# Fitting a minibinder to a fungal core-binding domain

How can a small protein cover exposed leucines and aromatic rings while satisfying the charged and polar groups around them? That is the problem posed by this largely helical site on a core-binding (CB) domain-containing protein from Agaricomycetes.

The target: MISSSVRSRQPAREPWSLERLLLGRALALDHALDSSTHASYSSALNSYLAFCQLHHFPLDPTPDTLSLYVVFQSHHIEPRSVDAYLSGICSELEAFYPAARANRRSPLVARTLKGCKR

The starting binder, 92 residues in three helices: DDEREELEQEGKLLIHLLKRLARKIESVGGGEEFARRVEAYGRRVERRFRAISESDDEDVIEEFQDLVSEMYRNVRVPYKILRIIREAERRR

The two are predicted to dock like this:
């Protein structure tokens, strides 16, 4: 009869959906593998998603969108770090957008990044 | 053996999760294009999973491990995007 704690305003525990449990395990397994690299990629993806949401851009990492991301992000972090962020963004999105790496290497993105490095 | 069966079961659950995430993303305004990308990825990994399951190759456990690991890495992206677009919809 442990369920008596369910009557309090602070329930002991709530069940998680299967999706939440599987995601939690996925995050734990990523941290066990190479936490510095995976943490860096997650931060890069989060910044890209925030950028796209803020500007109402589609998520597709096209040369246009990536180059605009470079300009915006270079205002907030060192441009050398933006290069690493691009690697993380492409690594995280390439399963869904197969052209991501080719787009990152495009002349538009490469020249924009070089210009922002001052 | 038991390891193969566990990997097969885990892979099936991840494919199911990808398909459910795609449907959830599709149901939120602005999520339709990315939902199609998640669904396409789900179909690609499902075909690969089926091909491994039907193989007589001795390396099938390693192939299942690699595919399951790939799906674990990639499932986080649709989940993050779903959270973001739901939050944006709530603010309207």
């Amino acid at each position: 009869m442990i369920s008596s704690s369910v009557r309090s305003r602070q329930p002991a525990r709530e069940p998680w959906s299967l999706e939440r449990l599987l995601l939690g395990r996925a995050l734990a397994l990523d941290h066990a593998l190479d936490s510095s690299t995976h943490a860096s990629y997650s931060s890069a993806l989060n910044s890209y998603l925030a950028f796209c949401q803020l500007h109402h851009f589609p998520l597709d990492p096209t040369p246009d969108t990536l180059s605009l991301y470079v300009v915006f992000q270079s205002h907030h972090i060192e441009p050398r770090s933006v290069d690493a962020y691009l690697s993380g963004i492409c690594s995280e999105l390439e399963a869904f957008y197969p052209a991501a790496r080719a787009n990152r290497r495009s002349p538009l993105v490469a020249r924009t990044l070089k210009g922002c490095k001052r | 053996d038991d390891e193969r069966e566990e990997l097969e079961q885990e892979g099936k659950l991840l494919i199911h999760l990808l398909k459910r995430l795609a449907r959830k993303i599709e149901s939120v305004g602005g999520g339709e294009e990315f939902a199609r990308r998640v669904e396409a990825y789900g179909r690609r990994v499902e075909r690969r999973f089926r091909a491994i399951s039907e193989s007589d190759d001795e390396d099938v456990i390693e192939e299942f491990q690699d595919l399951v690991s790939e799906m674990y890495r990639n499932v986080r992206v649709p989940y993050k995007i779903l959270r973001i677009i739901r939050e944006a919809e709530r603010r309207r």

All structures and binding outcomes here are computed, and none comes from an experiment. Each variant is compared with the working design, the best so far.

## 1. E33S/Y41V

On the binder's second helix, Glu33 hydrogen-bonds to target Tyr97, and Tyr41 lies against target Ala95 and Phe96. What if both become smaller?

The pair is expected to hurt, and we drop it. Ser33 has no lasting contact, and Val41 keeps only Phe96. Either loss could be responsible.

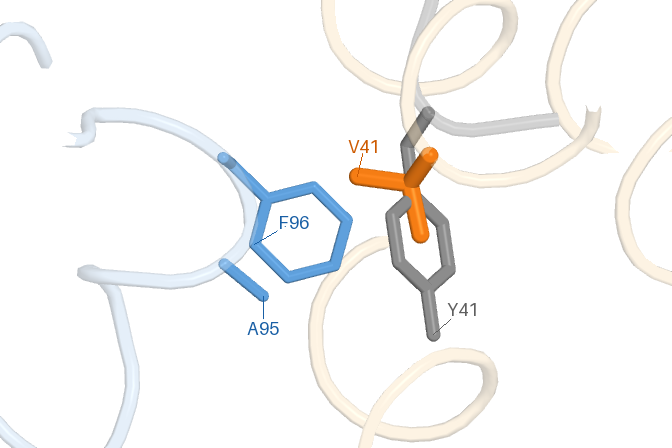
Y41V beside target Ala95 and Phe96, with the old side chain gray, the new one orange and target residues blue. Only one of the repeated predictions is pictured each time, with dashes for its possible hydrogen bonds; the description keeps to bonds found in a majority of the models.

## 2. R37I

Binder Arg37, on the same helix, rests on target Phe96 and Tyr97. How does isoleucine compare?

It is predicted to weaken binding, so arginine stays. Ile37 touches both rings, but binder Glu33 loses its hydrogen bond to Tyr97. Perhaps arginine also holds that neighbor in position.

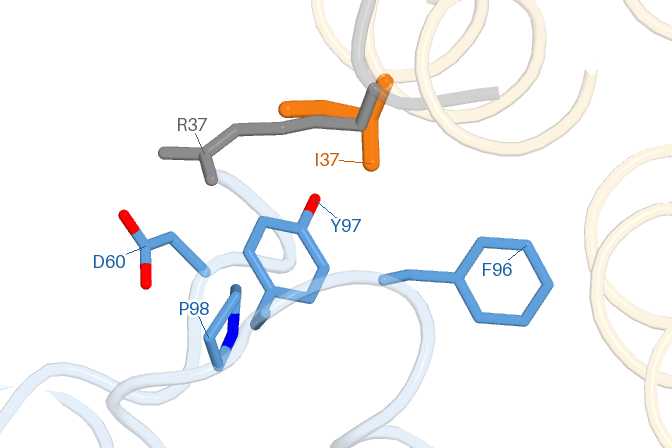
R37I with target Asp60, Phe96, Tyr97 and Pro98.

## 3. R73K/I84F

On the binder's third helix, Arg73 has no stable contact, while Ile84 meets target Leu49 and Gln53. What do lysine and phenylalanine do here?

Together they are predicted to strengthen binding, and this becomes the working design. Phe84 adds target Ala50, Lys73 remains unengaged, and binder Lys80 gains a salt bridge to target Glu92. Wider coverage by the ring is a plausible cause, though neither change is tested alone.

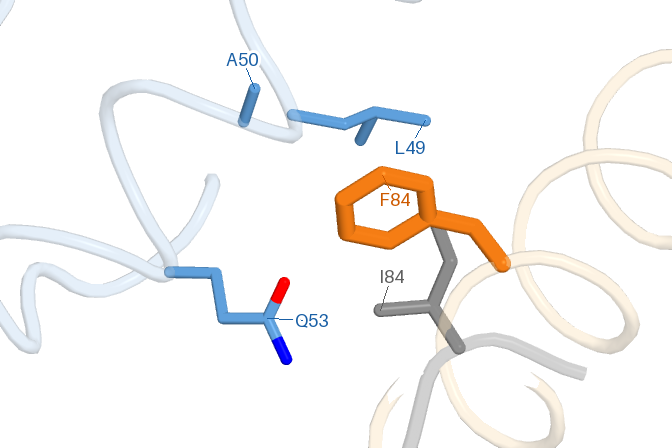
I84F with target Leu49, Ala50 and Gln53.

## 4. V77M/F84N

Binder Val77 sits against target Glu92 and Phe96, and Phe84 covers target Leu49, Ala50 and Gln53. What follows from lengthening the first and making the second polar?

Predicted binding weakens sharply, and both changes are discarded. Met77 reaches target Leu45 and Leu93, but Asn84 only grazes the surface and binder Lys80 loses its salt bridge. Uncovering Leu49 and crowding at 77 are both possible costs.

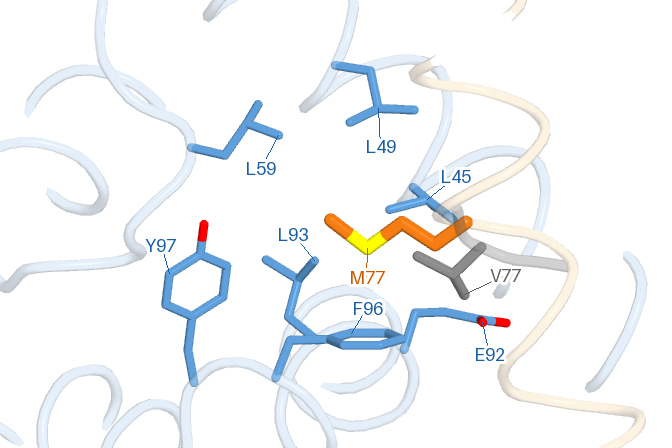
V77M with target Leu45, Leu49, Leu59, Glu92, Leu93, Phe96 and Tyr97.

## 5. K80Q

Binder Lys80 hydrogen-bonds to target Ser42 and pairs with target Glu92. What happens with a neutral amide?

The change is predicted to boost binding and joins the working design. Gln80 hydrogen-bonds to target Asn46 and to both the backbone and side chain of Ser42, and nestles against Ser42 and Leu45. Binder Lys73 now bonds to target Asp30 and Ser91. An amide both donates and accepts hydrogen bonds, which may outweigh losing this salt bridge and another between binder Glu10 and target Arg25.

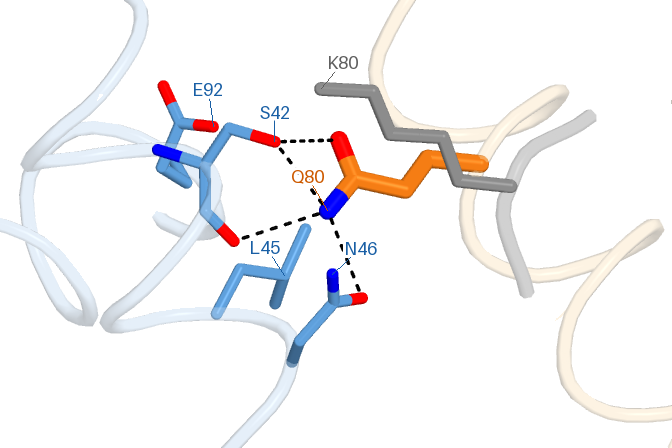
K80Q with target Ser42, Leu45, Asn46 and Glu92.

## 6. R86E/A88V

Near the binder's C-terminus, Arg86 makes no sustained contact and Ala88 just brushes target Gln53. Do a reversed charge and extra bulk matter?

Predicted binding is essentially unchanged, so we keep the working design. Val88 leans on Gln53, while Glu86 finds no partner. Both positions seem peripheral.

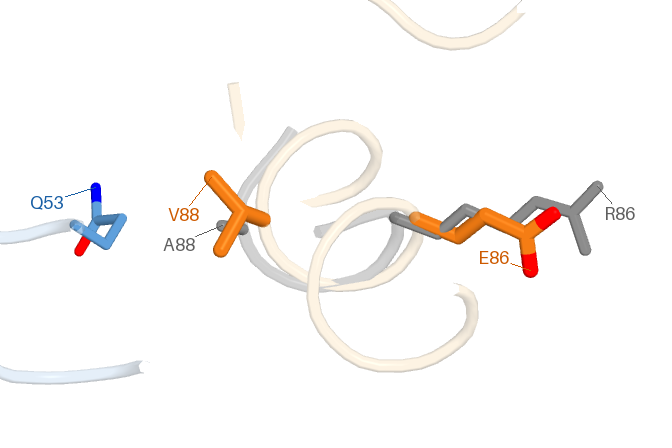
A88V and R86E with target Gln53.

## 7. Y72K

Binder Tyr72, on the third helix, spreads over target Ala26, Leu29 and Asp30. How does lysine fare beside that aspartate?

This variant is expected to hurt and is set aside. Lys72 scarcely reaches Asp30, and binder Lys73 loses its hydrogen bonds. A broad ring probably covers this partly nonpolar patch better than a flexible, charged chain.

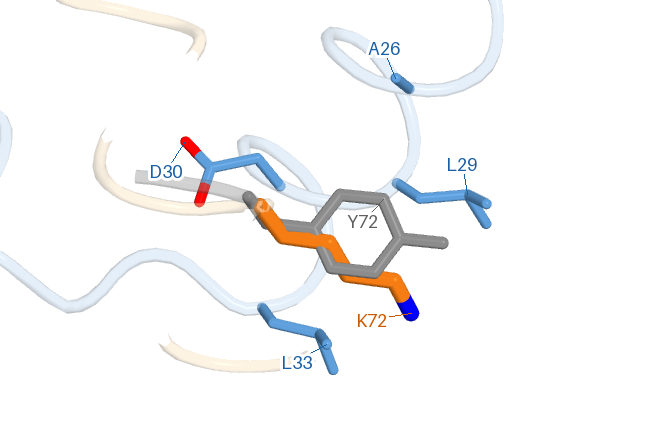
Y72K with target Ala26, Leu29, Asp30 and Leu33.

## 8. R37G/R76F

Binder Arg37 lies on target Phe96 and Tyr97; binder Arg76 touches target Leu27 and His38 and forms salt bridges with Asp30 and Glu92. What if both arginines are replaced?

The pair is predicted to diminish binding greatly, so both arginines stay. Gly37 hardly meets Phe96, and Phe76 keeps its packing but cannot pair with either acid. Glycine may also loosen the helix, and we cannot apportion the loss.

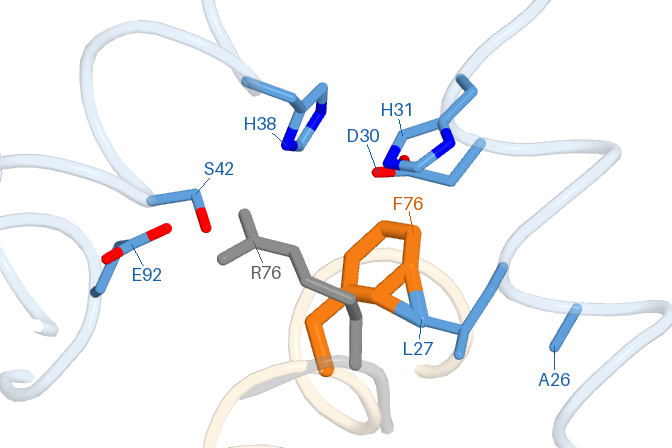
R76F with target Ala26, Leu27, Asp30, His31, His38, Ser42 and Glu92.

## 9. I81T

Binder Ile81, on the third helix, fits against target Leu49 and Leu59. What does threonine, also branched, do there?

It is expected to hurt substantially and is not kept. Thr81 makes only glancing contact with the leucines, probably because it is shorter and brings a hydroxyl to an oily surface.

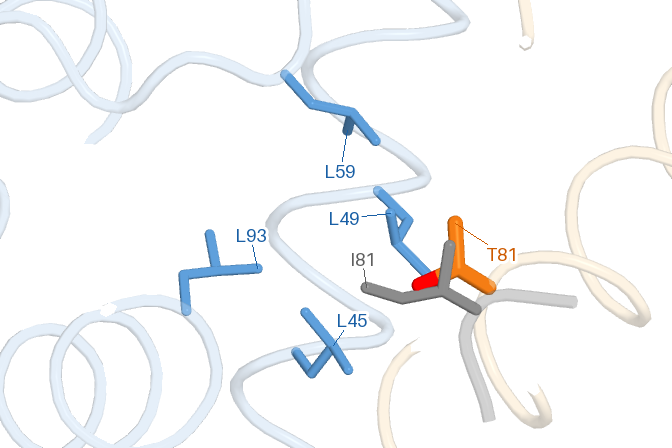
I81T with target Leu45, Leu49, Leu59 and Leu93.

## 10. I81S

And if serine takes Ile81's place against those two target leucines?

Again the prediction is much weaker binding, and isoleucine remains. Ser81 likewise falls short of both. These two single changes suggest that the position needs nonpolar bulk.

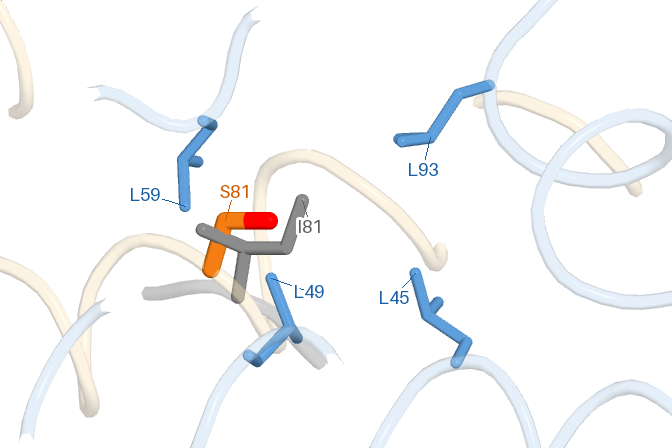
I81S with target Leu45, Leu49, Leu59 and Leu93.

## 11. K24R

Lys24, on the binder's first helix, has no regular target partner. Does arginine make a difference?

The change is expected neither to help nor to hurt, so lysine stays. Arg24 does form a salt bridge with target Glu19, but water may compete with this pairing and leave little net gain.

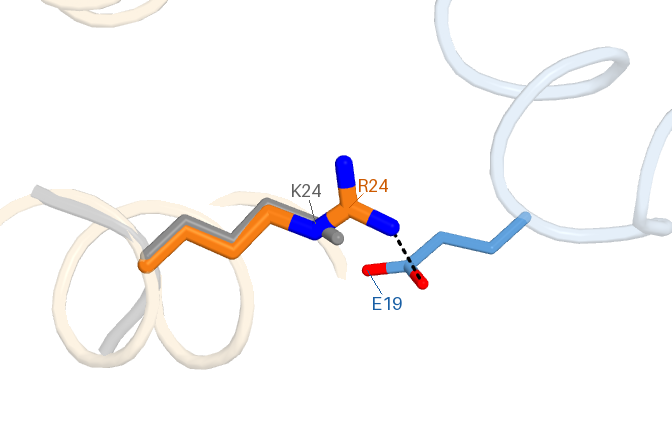
K24R with target Glu19.

## 12. R44M/F84L

Binder Arg44 hydrogen-bonds to the backbone of target Ala95, and Phe84 spans target Leu49, Ala50 and Gln53. How do two aliphatic replacements perform?

They are predicted to weaken binding markedly, and neither is kept. Met44 loses touch with the target, while Leu84 meets Asn46 and Leu49 but leaves Ala50 and Gln53. The missing hydrogen bond and the narrower coverage could each contribute.

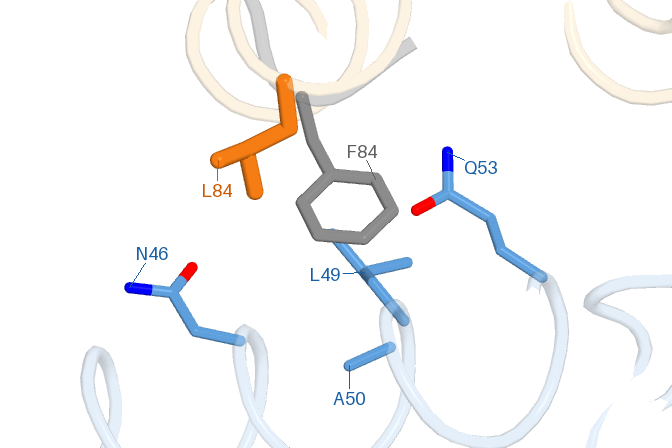
F84L with target Asn46, Leu49, Ala50 and Gln53.

## 13. N74D

Binder Asn74, on the third helix, abuts target Ala95 and Phe96. What about an acid of nearly the same shape?

Aspartate is predicted to diminish binding, so we retain asparagine. Asp74 keeps Ala95 but loses Phe96, and binder Lys73 loses hydrogen bonds. A negative charge is probably costly beside this nonpolar surface.

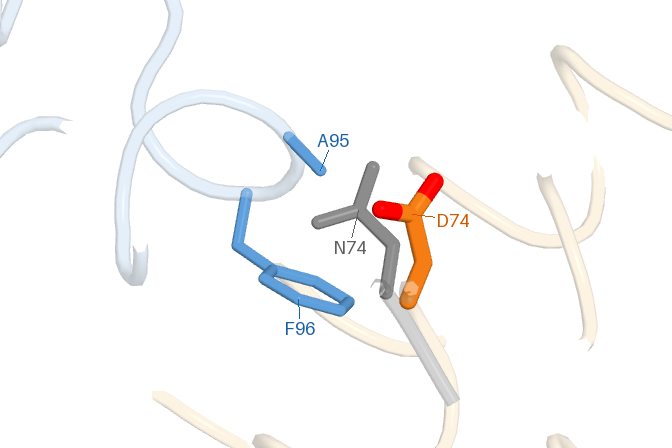
N74D with target Ala95 and Phe96.

## 14. A88V

Binder Ala88 only skims target Gln53. What does valine do on its own?

Predicted binding holds level, and alanine stays. Val88 again rests on Gln53, but this contact at the rim apparently adds little.

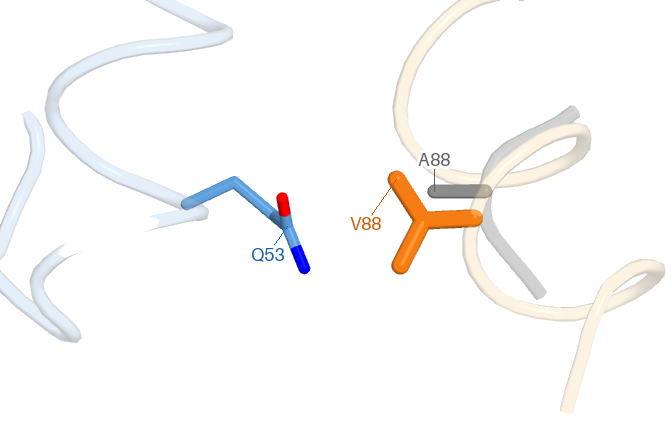
A88V with target Gln53.

## 15. L21W/V77L

Binder Leu21, on the first helix, touches target Leu23, and Val77 meets target Glu92 and Phe96. What if both grow?

The pair is expected to hurt badly and is dropped. Trp21 still touches Leu23, and Leu77 reaches target Leu45 and Leu93, but binder Tyr41 and Arg44 let go of target Ala95. Extra bulk at either position may shift how the binder sits.

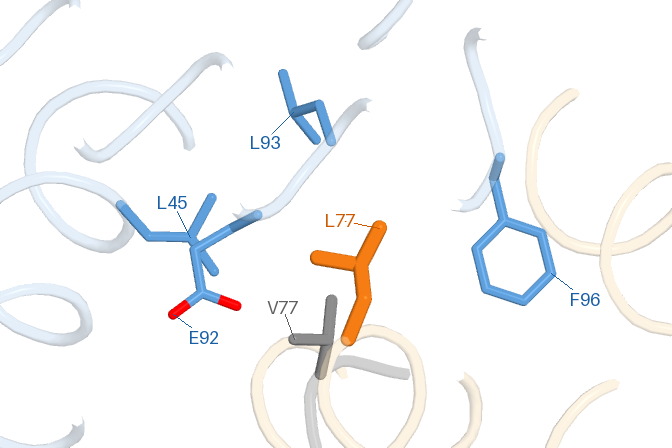
V77L with target Leu45, Glu92, Leu93 and Phe96.

## 16. V77K/F84I

Suppose lysine replaces binder Val77, beside target Glu92 and Phe96, while Phe84, over target Leu49, Ala50 and Gln53, reverts to isoleucine. What then?

A large drop in binding is predicted, and the working design stands. Lys77 gains a salt bridge to Glu92, but Ile84 retains only Leu49. Partly burying a charge may add to the cost of losing the ring.

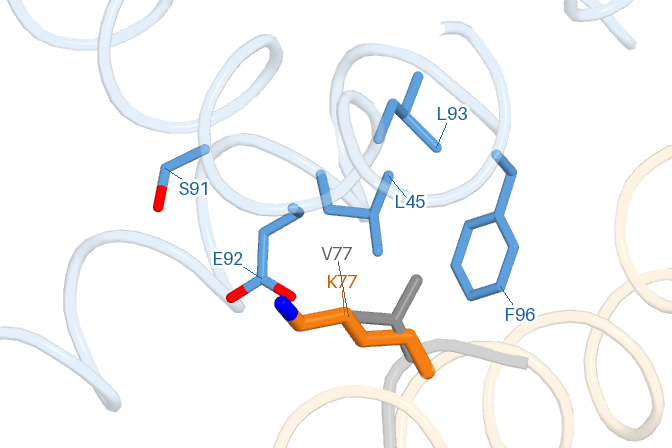
V77K with target Leu45, Ser91, Glu92, Leu93 and Phe96.

## 17. R20N/V38L

Binder Arg20 forms a salt bridge with target Glu19, and binder Val38 touches target Phe96. How do asparagine and leucine compare?

Little changes in predicted binding, so neither is adopted. Asn20 hydrogen-bonds to Glu19, and Leu38 stays on Phe96. Each may be an adequate substitute, although opposing effects could also cancel.

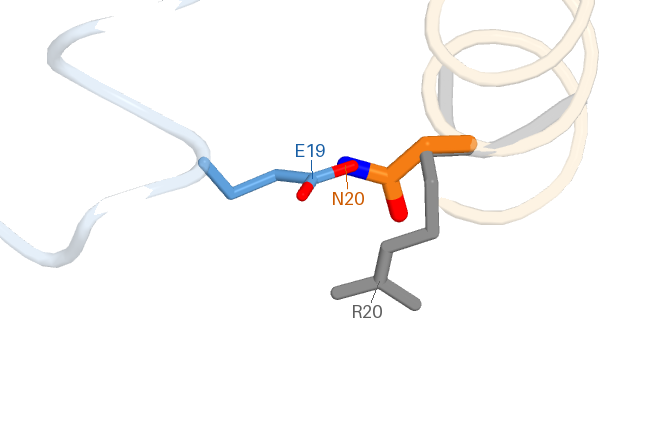
R20N with target Glu19.

## 18. K73N

Binder Lys73 hydrogen-bonds to target Ser91 and, through its backbone, to target Asp30. What does a shorter polar residue do?

It is predicted to weaken binding, and lysine is retained. Asn73 barely meets Asp30 and loses Ser91, probably for lack of reach. Length alone is unlikely to suffice, since neither arginine nor lysine held these contacts before Gln80 arrived.

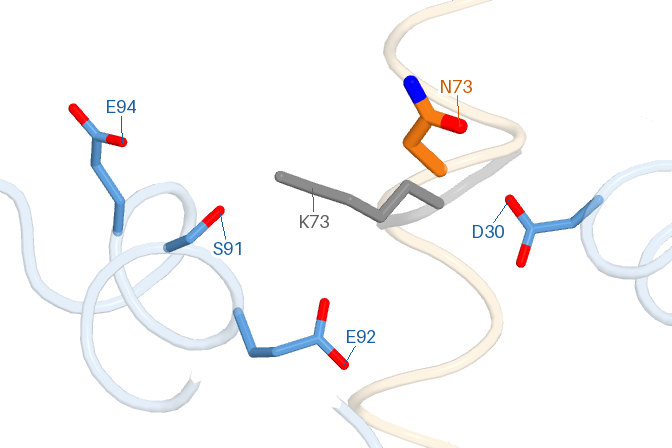
K73N with target Asp30, Ser91, Glu92 and Glu94.

## What does this target want?

The best design overall carries R73K/K80Q/I84F. It has a confidently modelled interface and is predicted to bind much more strongly than the start.

Its sequence: DDEREELEQEGKLLIHLLKRLARKIESVGGGEEFARRVEAYGRRVERRFRAISESDDEDVIEEFQDLVSEMYKNVRVPYQILRFIREAERRR

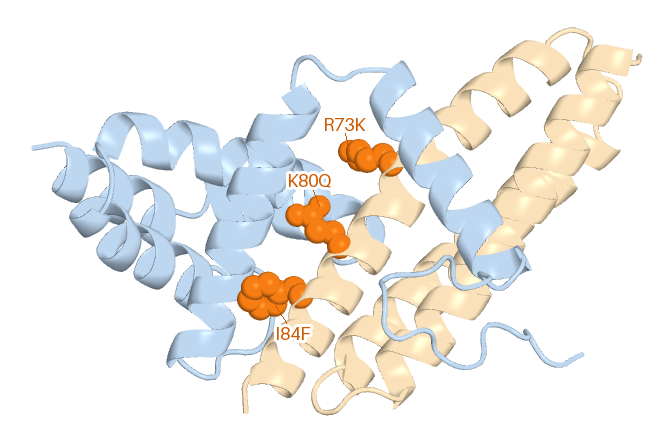
The final complex, with the target pale blue, the binder pale orange and side chains that differ from the start as orange spheres.

The predictions favor a third helix that matches nonpolar patches with bulk and polar patches with hydrogen bonds. Single changes support binder Ile81 against target Leu49 and Leu59, Tyr72 over target Ala26 and Leu29, and neutral Asn74 beside target Phe96. They also support Gln80 at target Ser42 and Asn46, Lys73 reaching target Ser91 and, on the second helix, Arg37 across target Phe96 and Tyr97.

Paired changes suggest, less firmly, keeping an aromatic ring at binder position 84, a compact valine at 77 and an arginine at 76 between target Asp30 and Glu92. The same caution applies to binder Glu33, Tyr41 and Arg44 along target Ala95 to Tyr97. Binder positions 20, 24, 38, 86 and 88 appear tolerant of the substitutions tried.

The predictions argue against small polar residues at 81, lysine at 72, an acid at 74 and probably longer side chains at 77. They also warn against valuing a salt bridge for its own sake: adding one at 24 leaves predicted binding unchanged, while trading the one at 80 for several hydrogen bonds strengthens it.